Designing a minibinder against a BetI-type repressor domain

A tryptophan on one of the target's helices marks this site, alongside histidines, a proline and a stretch of loop. The target is a BetI-type transcriptional repressor C-terminal domain-containing protein from Rhodococcus hoagii, and the binder is a 64-residue miniprotein with three helices.

Target sequence: MRHYFPNSEDMLAEALSLARAQQRRRIDSMVVSATPQQHVKQLWREALPLTEESRLEAQVWLAVQVAIKTTRVAEVLDSIDAELDHLCEWTATVLAPASAPAVTGAEIRAFTDGLTMNAVLRPRTFSFDQVAILFDSYLARLQ

Starting binder: MEKKRPSENFGSREYGDVAIAYRKEGKEKAAELSEKVIRRAREENVDEEAVRAYLEEVIKAARA

Here is the predicted structure of the unmutated complex.
Amino acid sequence: MRHYFPNSEDMLAEALSLARAQQRRRIDSMVVSATPQQHVKQLWREALPLTEESRLEAQVWLAVQVAIKTTRVAEVLDSIDAELDHLCEWTATVLAPASAPAVTGAEIRAFTDGLTMNAVLRPRTFSFDQVAILFDSYLARLQ
Amino acid sequence: MEKKRPSENFGSREYGDVAIAYRKEGKEKAAELSEKVIRRAREENVDEEAVRAYLEEVIKAARA
């Protein structure tokens, strides 16, 4: 029997699952206002790397993106992707006009993934405050 | 002990499902999903009237 974690892919799947559980605990404890617009913004605050804790979670997520994806890692990542895609579509639905195809869930996903990647890889340039400012400015342009 | 507010542990996924369904499938599907959310609120002792009011706001936002 190979000891403990027989390959690095099992370790990555577990690390990703733990980071996801940490994020969910913060979401489960949050108090949100009654408006859908404020609701999605609060969810994004927990998903974006705006604190040391959430940046560490994003580091794990980014490390998984560059790894060779086995079945186990791919299953966890597919679930996370489904959740992020859903949040992006909900965000577009409540913030952008129904008639305008100018912004889609896919476009929000591309922006937030890029913002997250930069916050992890370039934290001196993309400080917690700068990440928040860039995201808030982006959402304001959707309305 | 107070009832939970709709957005506290209750259903950010389900509210998003209603909004998206309204936009992609129409108001009948959104109403069907809304009823499921309301039934769950009842089961979990979440303020049902608050959930109904919030679902109206969710649909209004999706309609705009």
């Amino acid at each position: 029997m190979r000891h403990y974690f027989p390959n690095s892919e099992d370790m990555l799947a577990e690390a990703l699952s733990l980071a996801r559980a940490q994020q969910r605990r913060r979401i489960d404890s949050m108090v949100v206002s009654a408006t859908p617009q404020q609701h999605v913004k609060q969810l994004w605050r927990e998903a974006l790397p705006l604190t040391e804790e959430s940046r560490l979670e994003a580091q794990v997520w980014l490390a998984v993106q560059v790894a060779i994806k086995t079945t186990r890692v791919a299953e966890v990542l597919d679930s996370i992707d489904a959740e992020l895609d859903h949040l992006c579509e909900w965000t577009a639905t409540v913030l952008a006009p129904a008639s305008a195809p100018a912004v889609t869930g896919a476009e929000i996903r591309a922006f937030t993934d890029g913002l997250t990647m930069n916050a992890v890889l370039r934290p001196r340039t993309f400080s917690f405050d700068q990440v928040a400012i860039l995201f808030d400015s982006y959402l304001a342009r959707l309305q | 002990m107070e009832k939970k507010r709709p957005s506290e542990n209750f259903g950010s996924r389900e509210y998003g499902d209603v909004a998206i369904a309204y936009r992609k499938e129409g108001k009948e599907k959104a109403a069907e999903l809304s009823e499921k959310v309301i039934r769950r609120a009842r089961e979990e002792n979440v303020d049902e009237e608050a959930v109904r009011a919030y679902l109206e706001e969710v649909i209004k936002a999706a309609r705009a």

Every structure and binding verdict here is computed, and none is measured. Each trial mutates the reference, meaning the best binder so far, and is judged against it. Mutations stay only when the variant becomes the reference.

1. Problem: What follows from E8T in the binder's opening loop and A61E in helix 3? Solution: Binding is far less likely, by the model, and the variant cannot be placed reliably. Binder Ala61 had rested against target Pro36 and Val94, a nonpolar spot that may resist a charge, but this pairing cannot assign blame.

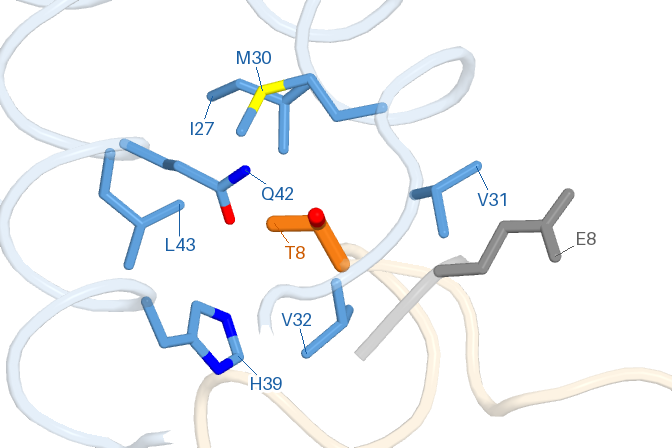
E8T near target Met30, Val32 and His39, with the old side chain gray, the new one orange and target residues blue. Only one of the repeated predictions is pictured each time, with dashes for its possible hydrogen bonds; the discussion ignores those that don't recur across predictions.

2. Problem: How does helix 1 take Y15I, G16V, D17Y and I20M? Solution: The model finds binding much less likely and settles on no dependable arrangement. Binder Tyr15 and Ile20 had lain against target Trp90, while binder Asp17 hydrogen-bonded to target His86. Any of the changes could upset this face.

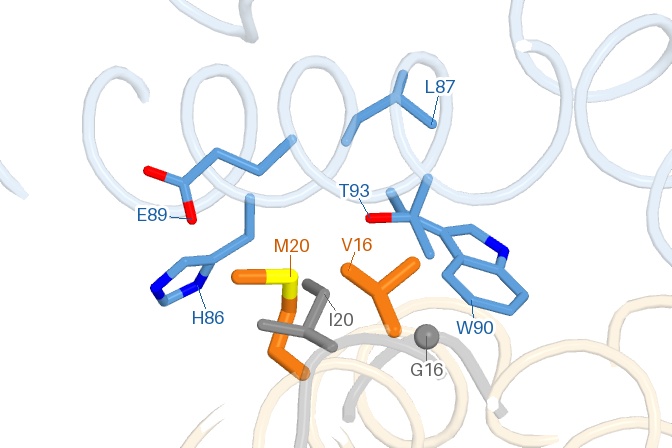
I20M and G16V with target His86, Glu89 and Trp90.

3. Problem: What do the loop mutations N9S and S12T do? Solution: Predicted binding is about as likely as before. Binder Ser9 lacks the asparagine's hydrogen bond to the backbone of target Asp28, while binder Thr12, with its extra methyl, meets target Leu43. Binder Tyr54 also reaches target Val32, without net benefit.

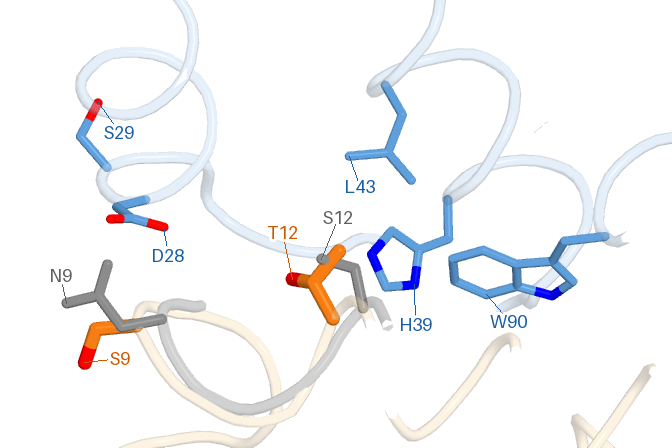
S12T and N9S with target Asp28, His39 and Leu43.

4. Problem: And N9S alone? Solution: Again the modelled chance of binding holds level. The shorter serine lets go of target Asp28 altogether, so the original hydrogen bond seems dispensable.

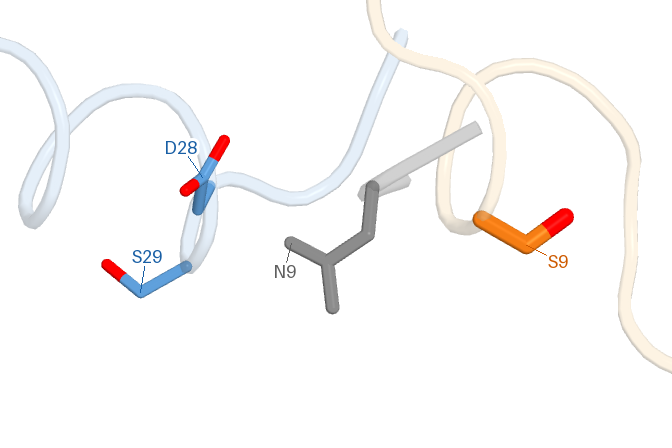
N9S beside target Asp28 and Ser29.

5. Problem: What about A64E at the binder's C-terminus? Solution: By the model, binding is neither more nor less likely. Alanine and glutamate both hydrogen-bond to target Ala98 backbone to backbone, which presumably explains why the side chain matters little.

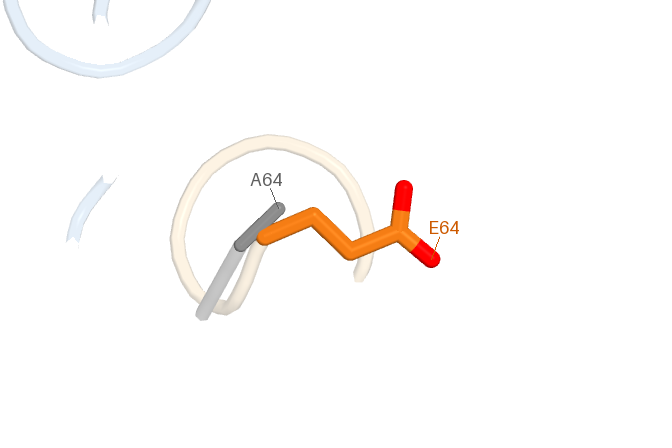
A64E, with no target residue near enough to draw.

6. Problem: How do Y15L in helix 1 and A62T in helix 3 fare? Solution: The variant is far less likely to bind, by the model. Binder Leu15 only grazes target Trp90, where the tyrosine ring sat firmly, and binder Arg23 loses its hydrogen bond to the backbone of target Ala96. Binder Thr62 meets target Thr93 and the opening loop gains contacts, evidently too little to compensate.

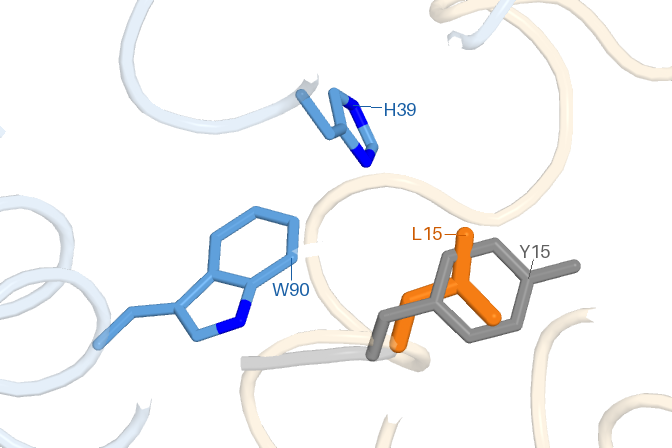
Y15L with target His39 and Trp90.

7. Problem: What happens with Y54P in helix 3? Solution: The predicted likelihood of binding drops sharply. The tyrosine had nestled against target Thr35, Pro36 and His39, hydrogen-bonding to the Thr35 backbone and to His39. Proline keeps none of this and, lacking a backbone NH, may also distort the helix.

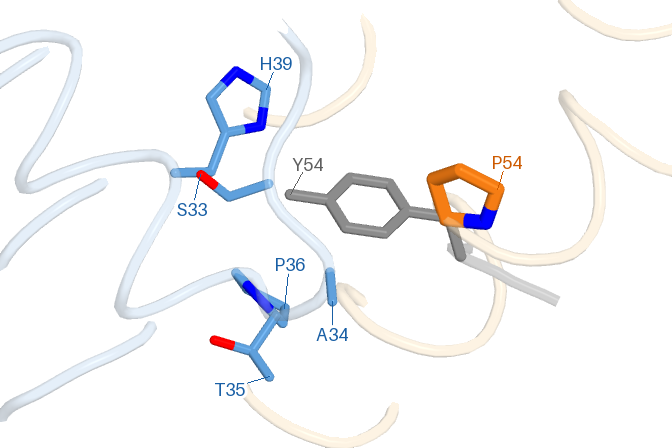
Y54P with target Thr35, Pro36 and His39.

8. Problem: What comes of A19I and I20M in helix 1, with E57Y and A61S in helix 3? Solution: Binding becomes much less likely in the model, which offers no trustworthy placement. The original residues faced target Trp90 and Pro36. Added bulk at binder positions 19 and 57 might crowd the interface, though no mutation is isolated.

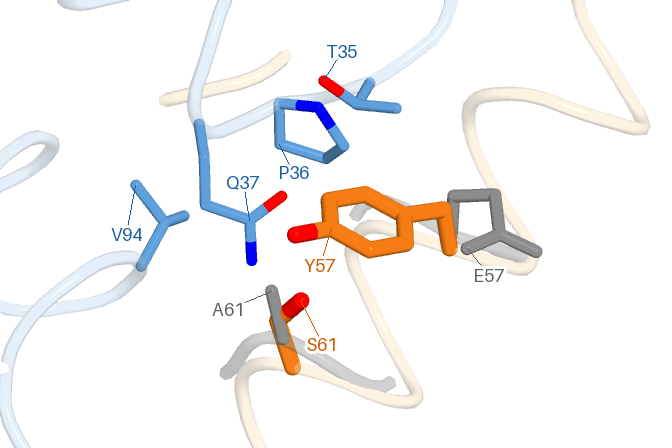
E57Y and A61S, laid onto the reference's pose, with target Pro36, Gln37 and Val94.

9. Problem: What does reversing a helix 3 charge with E57R do? Solution: The model rates this design less likely to bind. Arginine keeps the glutamate's contact with target Pro36 and adds a hydrogen bond to the backbone of target Ala34, so the contacts do not explain the decline.

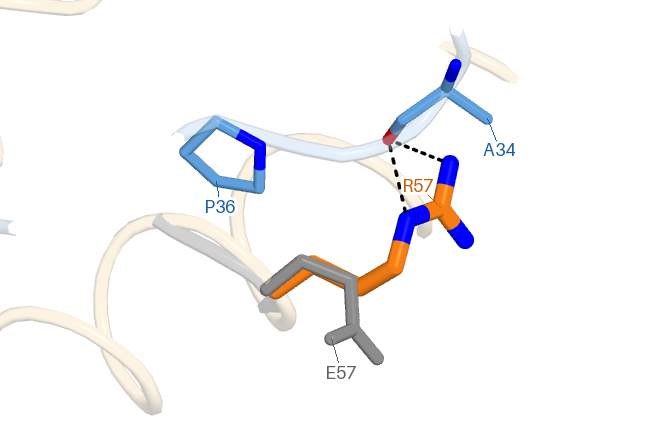
E57R beside target Ala34 and Pro36.

10. Problem: How does A61N in helix 3 compare? Solution: Its predicted prospects of binding are essentially unchanged. Asparagine stays against target Pro36 but leaves Val94, and binder Glu57 and Val58 slip off that proline. Binder Arg13 gains a hydrogen bond from its backbone to target His86. A modest, neutral side chain appears tolerable here.

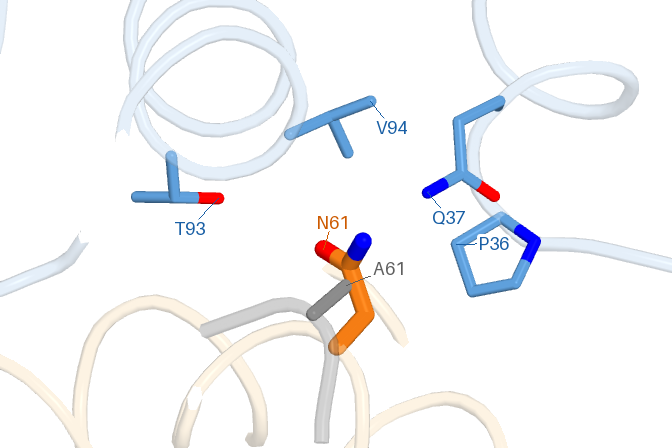
A61N with target Pro36, Gln37 and Val94.

11. Problem: What if Y15K and Y54R turn two binder tyrosines into basic residues? Solution: By the model, binding is far less likely. Binder Lys15 still lies along target Trp90, but binder Arg54 finds no lasting partner. Vacating the spot beside target Pro36 and His39 is a plausible cause, as in trial 7, though the lysine may contribute.

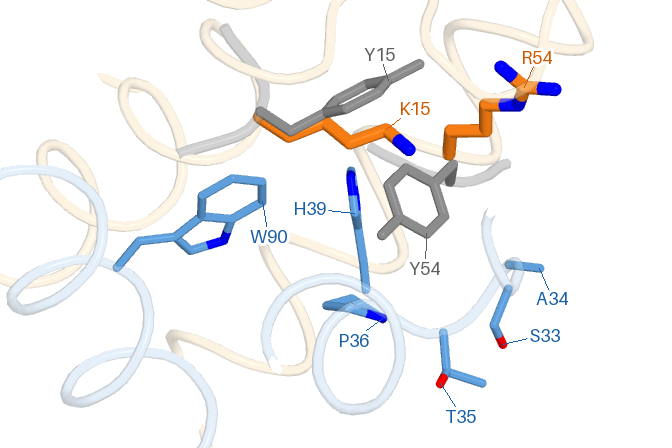
Y54R and Y15K with target Pro36, His39 and Trp90.

12. Problem: Where do Y15L, G16E, K36E and Y54G, spread over all three helices, lead? Solution: They make predicted binding less likely. Binder Leu15 and Gly54 lose the tyrosines' contacts, and binder Glu36, like the lysine, stays off the interface. Binder Glu16 hydrogen-bonds to target Trp90, which binder Ala19 and Val58 now touch too, perhaps cushioning the loss of the rings.

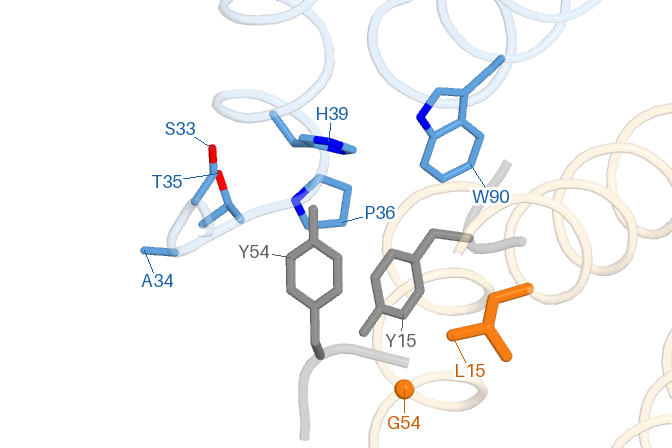
Y54G and Y15L with target Pro36, His39 and Trp90.

13. Problem: What results from S7A in the opening loop, R13K and G16L in helix 1, and A62S in helix 3? Solution: The modelled chance of binding falls steeply, and the complex is left uncertain. Binder Arg13 had leaned on target His86, and binder Gly16 skimmed His86 and Trp90. Leucine may be too large there, but the mutations cannot be separated.

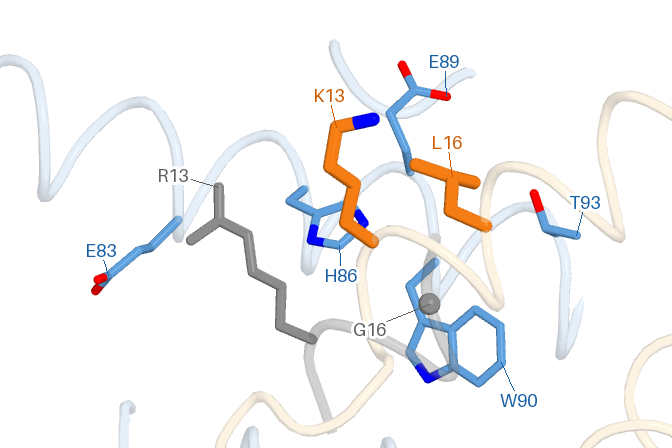
G16L and R13K with target His86, Glu89 and Trp90.

14. Problem: What is the effect of V58N in helix 3? Solution: This variant is more likely to bind, by the model, and becomes the reference. Asparagine retains the valine's contact with target Pro36 and adds a hydrogen bond to target Trp90, whose indole NH can donate to an amide oxygen. That bond probably helps, and binder Lys24 now touches target Glu89 as well.

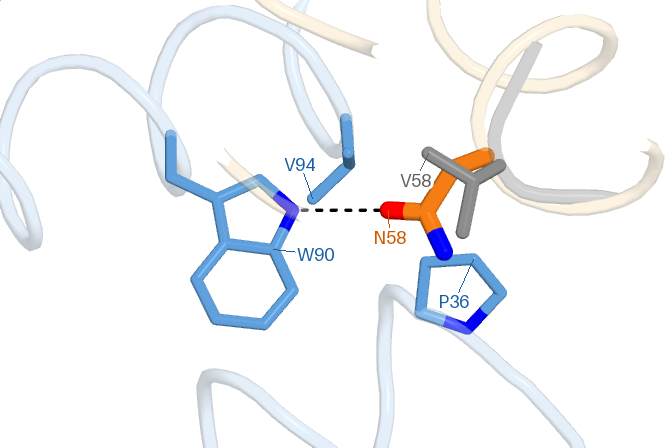
V58N with target Pro36, Trp90 and Val94.

15. Problem: How does N9S fare alongside Y54F? Solution: The model judges binding more likely, so both join the reference. Binder Phe54 gives up the tyrosine's hydrogen bonds and settles among target Val32, Pro36, His39 and Trp90, largely nonpolar surroundings that suit a plain ring. Binder Ser9 now hydrogen-bonds to the backbone of target Asp28, and binder Arg5 and Pro6 engage target Val31 and Val32. N9S was neutral earlier, which points toward Y54F, but neither is tested alone on this background.

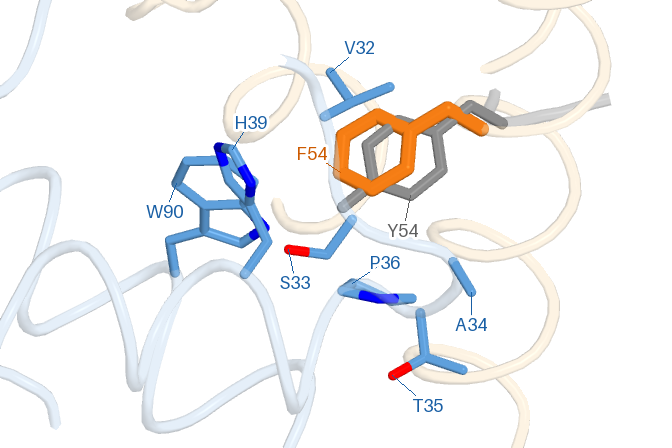
Y54F with target Val32, Pro36, His39 and Trp90.

16. Problem: What does A61E do by itself? Solution: It leaves the design far less likely to bind, by the model. The alanine touched target Val94; glutamate also reaches target Pro36 and hydrogen-bonds to Gln37, but binder Ala64 loses its backbone bond to target Ala98. Since asparagine was tolerated earlier, charge or extra length is the likelier problem.

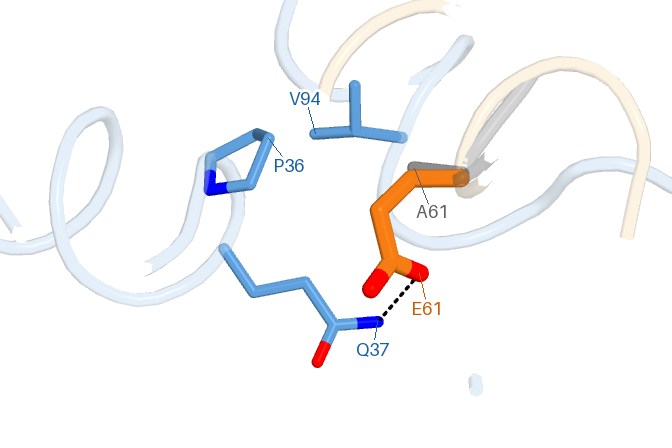
A61E with target Pro36, Gln37 and Val94.

17. Problem: What follows from enlarging residues in helices 1 and 3 with G16L and N58Y? Solution: Predicted binding is much less likely. Binder Leu16 presses against target His39, Val40 and Trp90, while binder Tyr58 trades the hydrogen bond to Trp90 for bonds to target Ser33 and His39. The binder shifts, and its Arg5 and Pro6 leave the target's loop, suggesting that the added bulk displaces it.

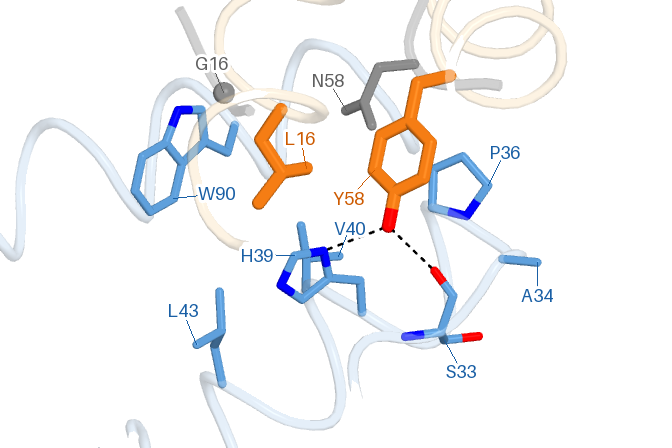
N58Y and G16L with target Ser33, His39, Val40 and Trp90.

18. Problem: What about E14S in helix 1, S34A and K36E in helix 2, and A53S in helix 3? Solution: Binding is more likely, by the model, and all four enter the reference. None of these positions holds a lasting target contact before or after, and binder Glu8 loses its packing against target Met30. The contacts do not explain the gain; an effect on the binder's own fold is one possibility.

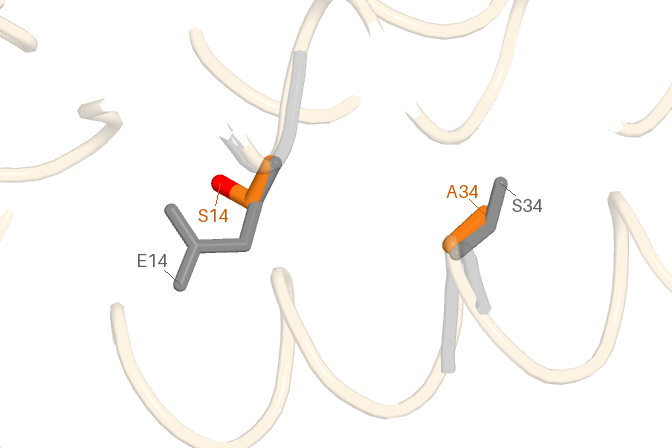
E14S and S34A, with no target residue near enough to draw.

The best design is the variant from trial 18, carrying N9S, E14S, S34A, K36E, A53S, Y54F and V58N. The model places it confidently and finds it far more likely to bind than the start.

Final binder: MEKKRPSESFGSRSYGDVAIAYRKEGKEKAAELAEEVIRRAREENVDEEAVRSFLEENIKAARA

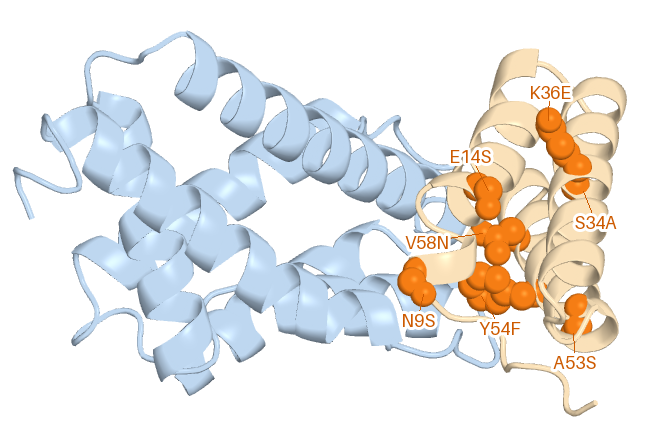
The final complex, target pale blue and binder pale orange, with side chains that differ from the start as orange spheres.

The predictions favor a binder built around target Trp90 and Pro36. They prefer an aromatic ring at binder position 54, with phenylalanine in the best design, and a compact hydrogen-bonding asparagine at 58. Binder Tyr15 and Ile20 also cover the tryptophan and seem worth keeping, though neither is mutated alone.

Around this core, binder Arg13 and Asp17 hold target His86, binder Lys24 forms a salt bridge with target Glu89, and binder Arg23 hydrogen-bonds to the backbone of target Thr93 and Ala96. The binder's opening loop pairs backbone to backbone with target Asp28, Met30 and Val32, and its last residue does so with target Ala98, accepting alanine or glutamate.

The predictions favor a small or modest neutral residue at binder position 61 and disfavor glutamate there, arginine at 57, and removing the ring at 54. Enlarging binder Gly16 also looks risky, on evidence from combined mutations only. Extra contacts do not by themselves make predicted binding more likely.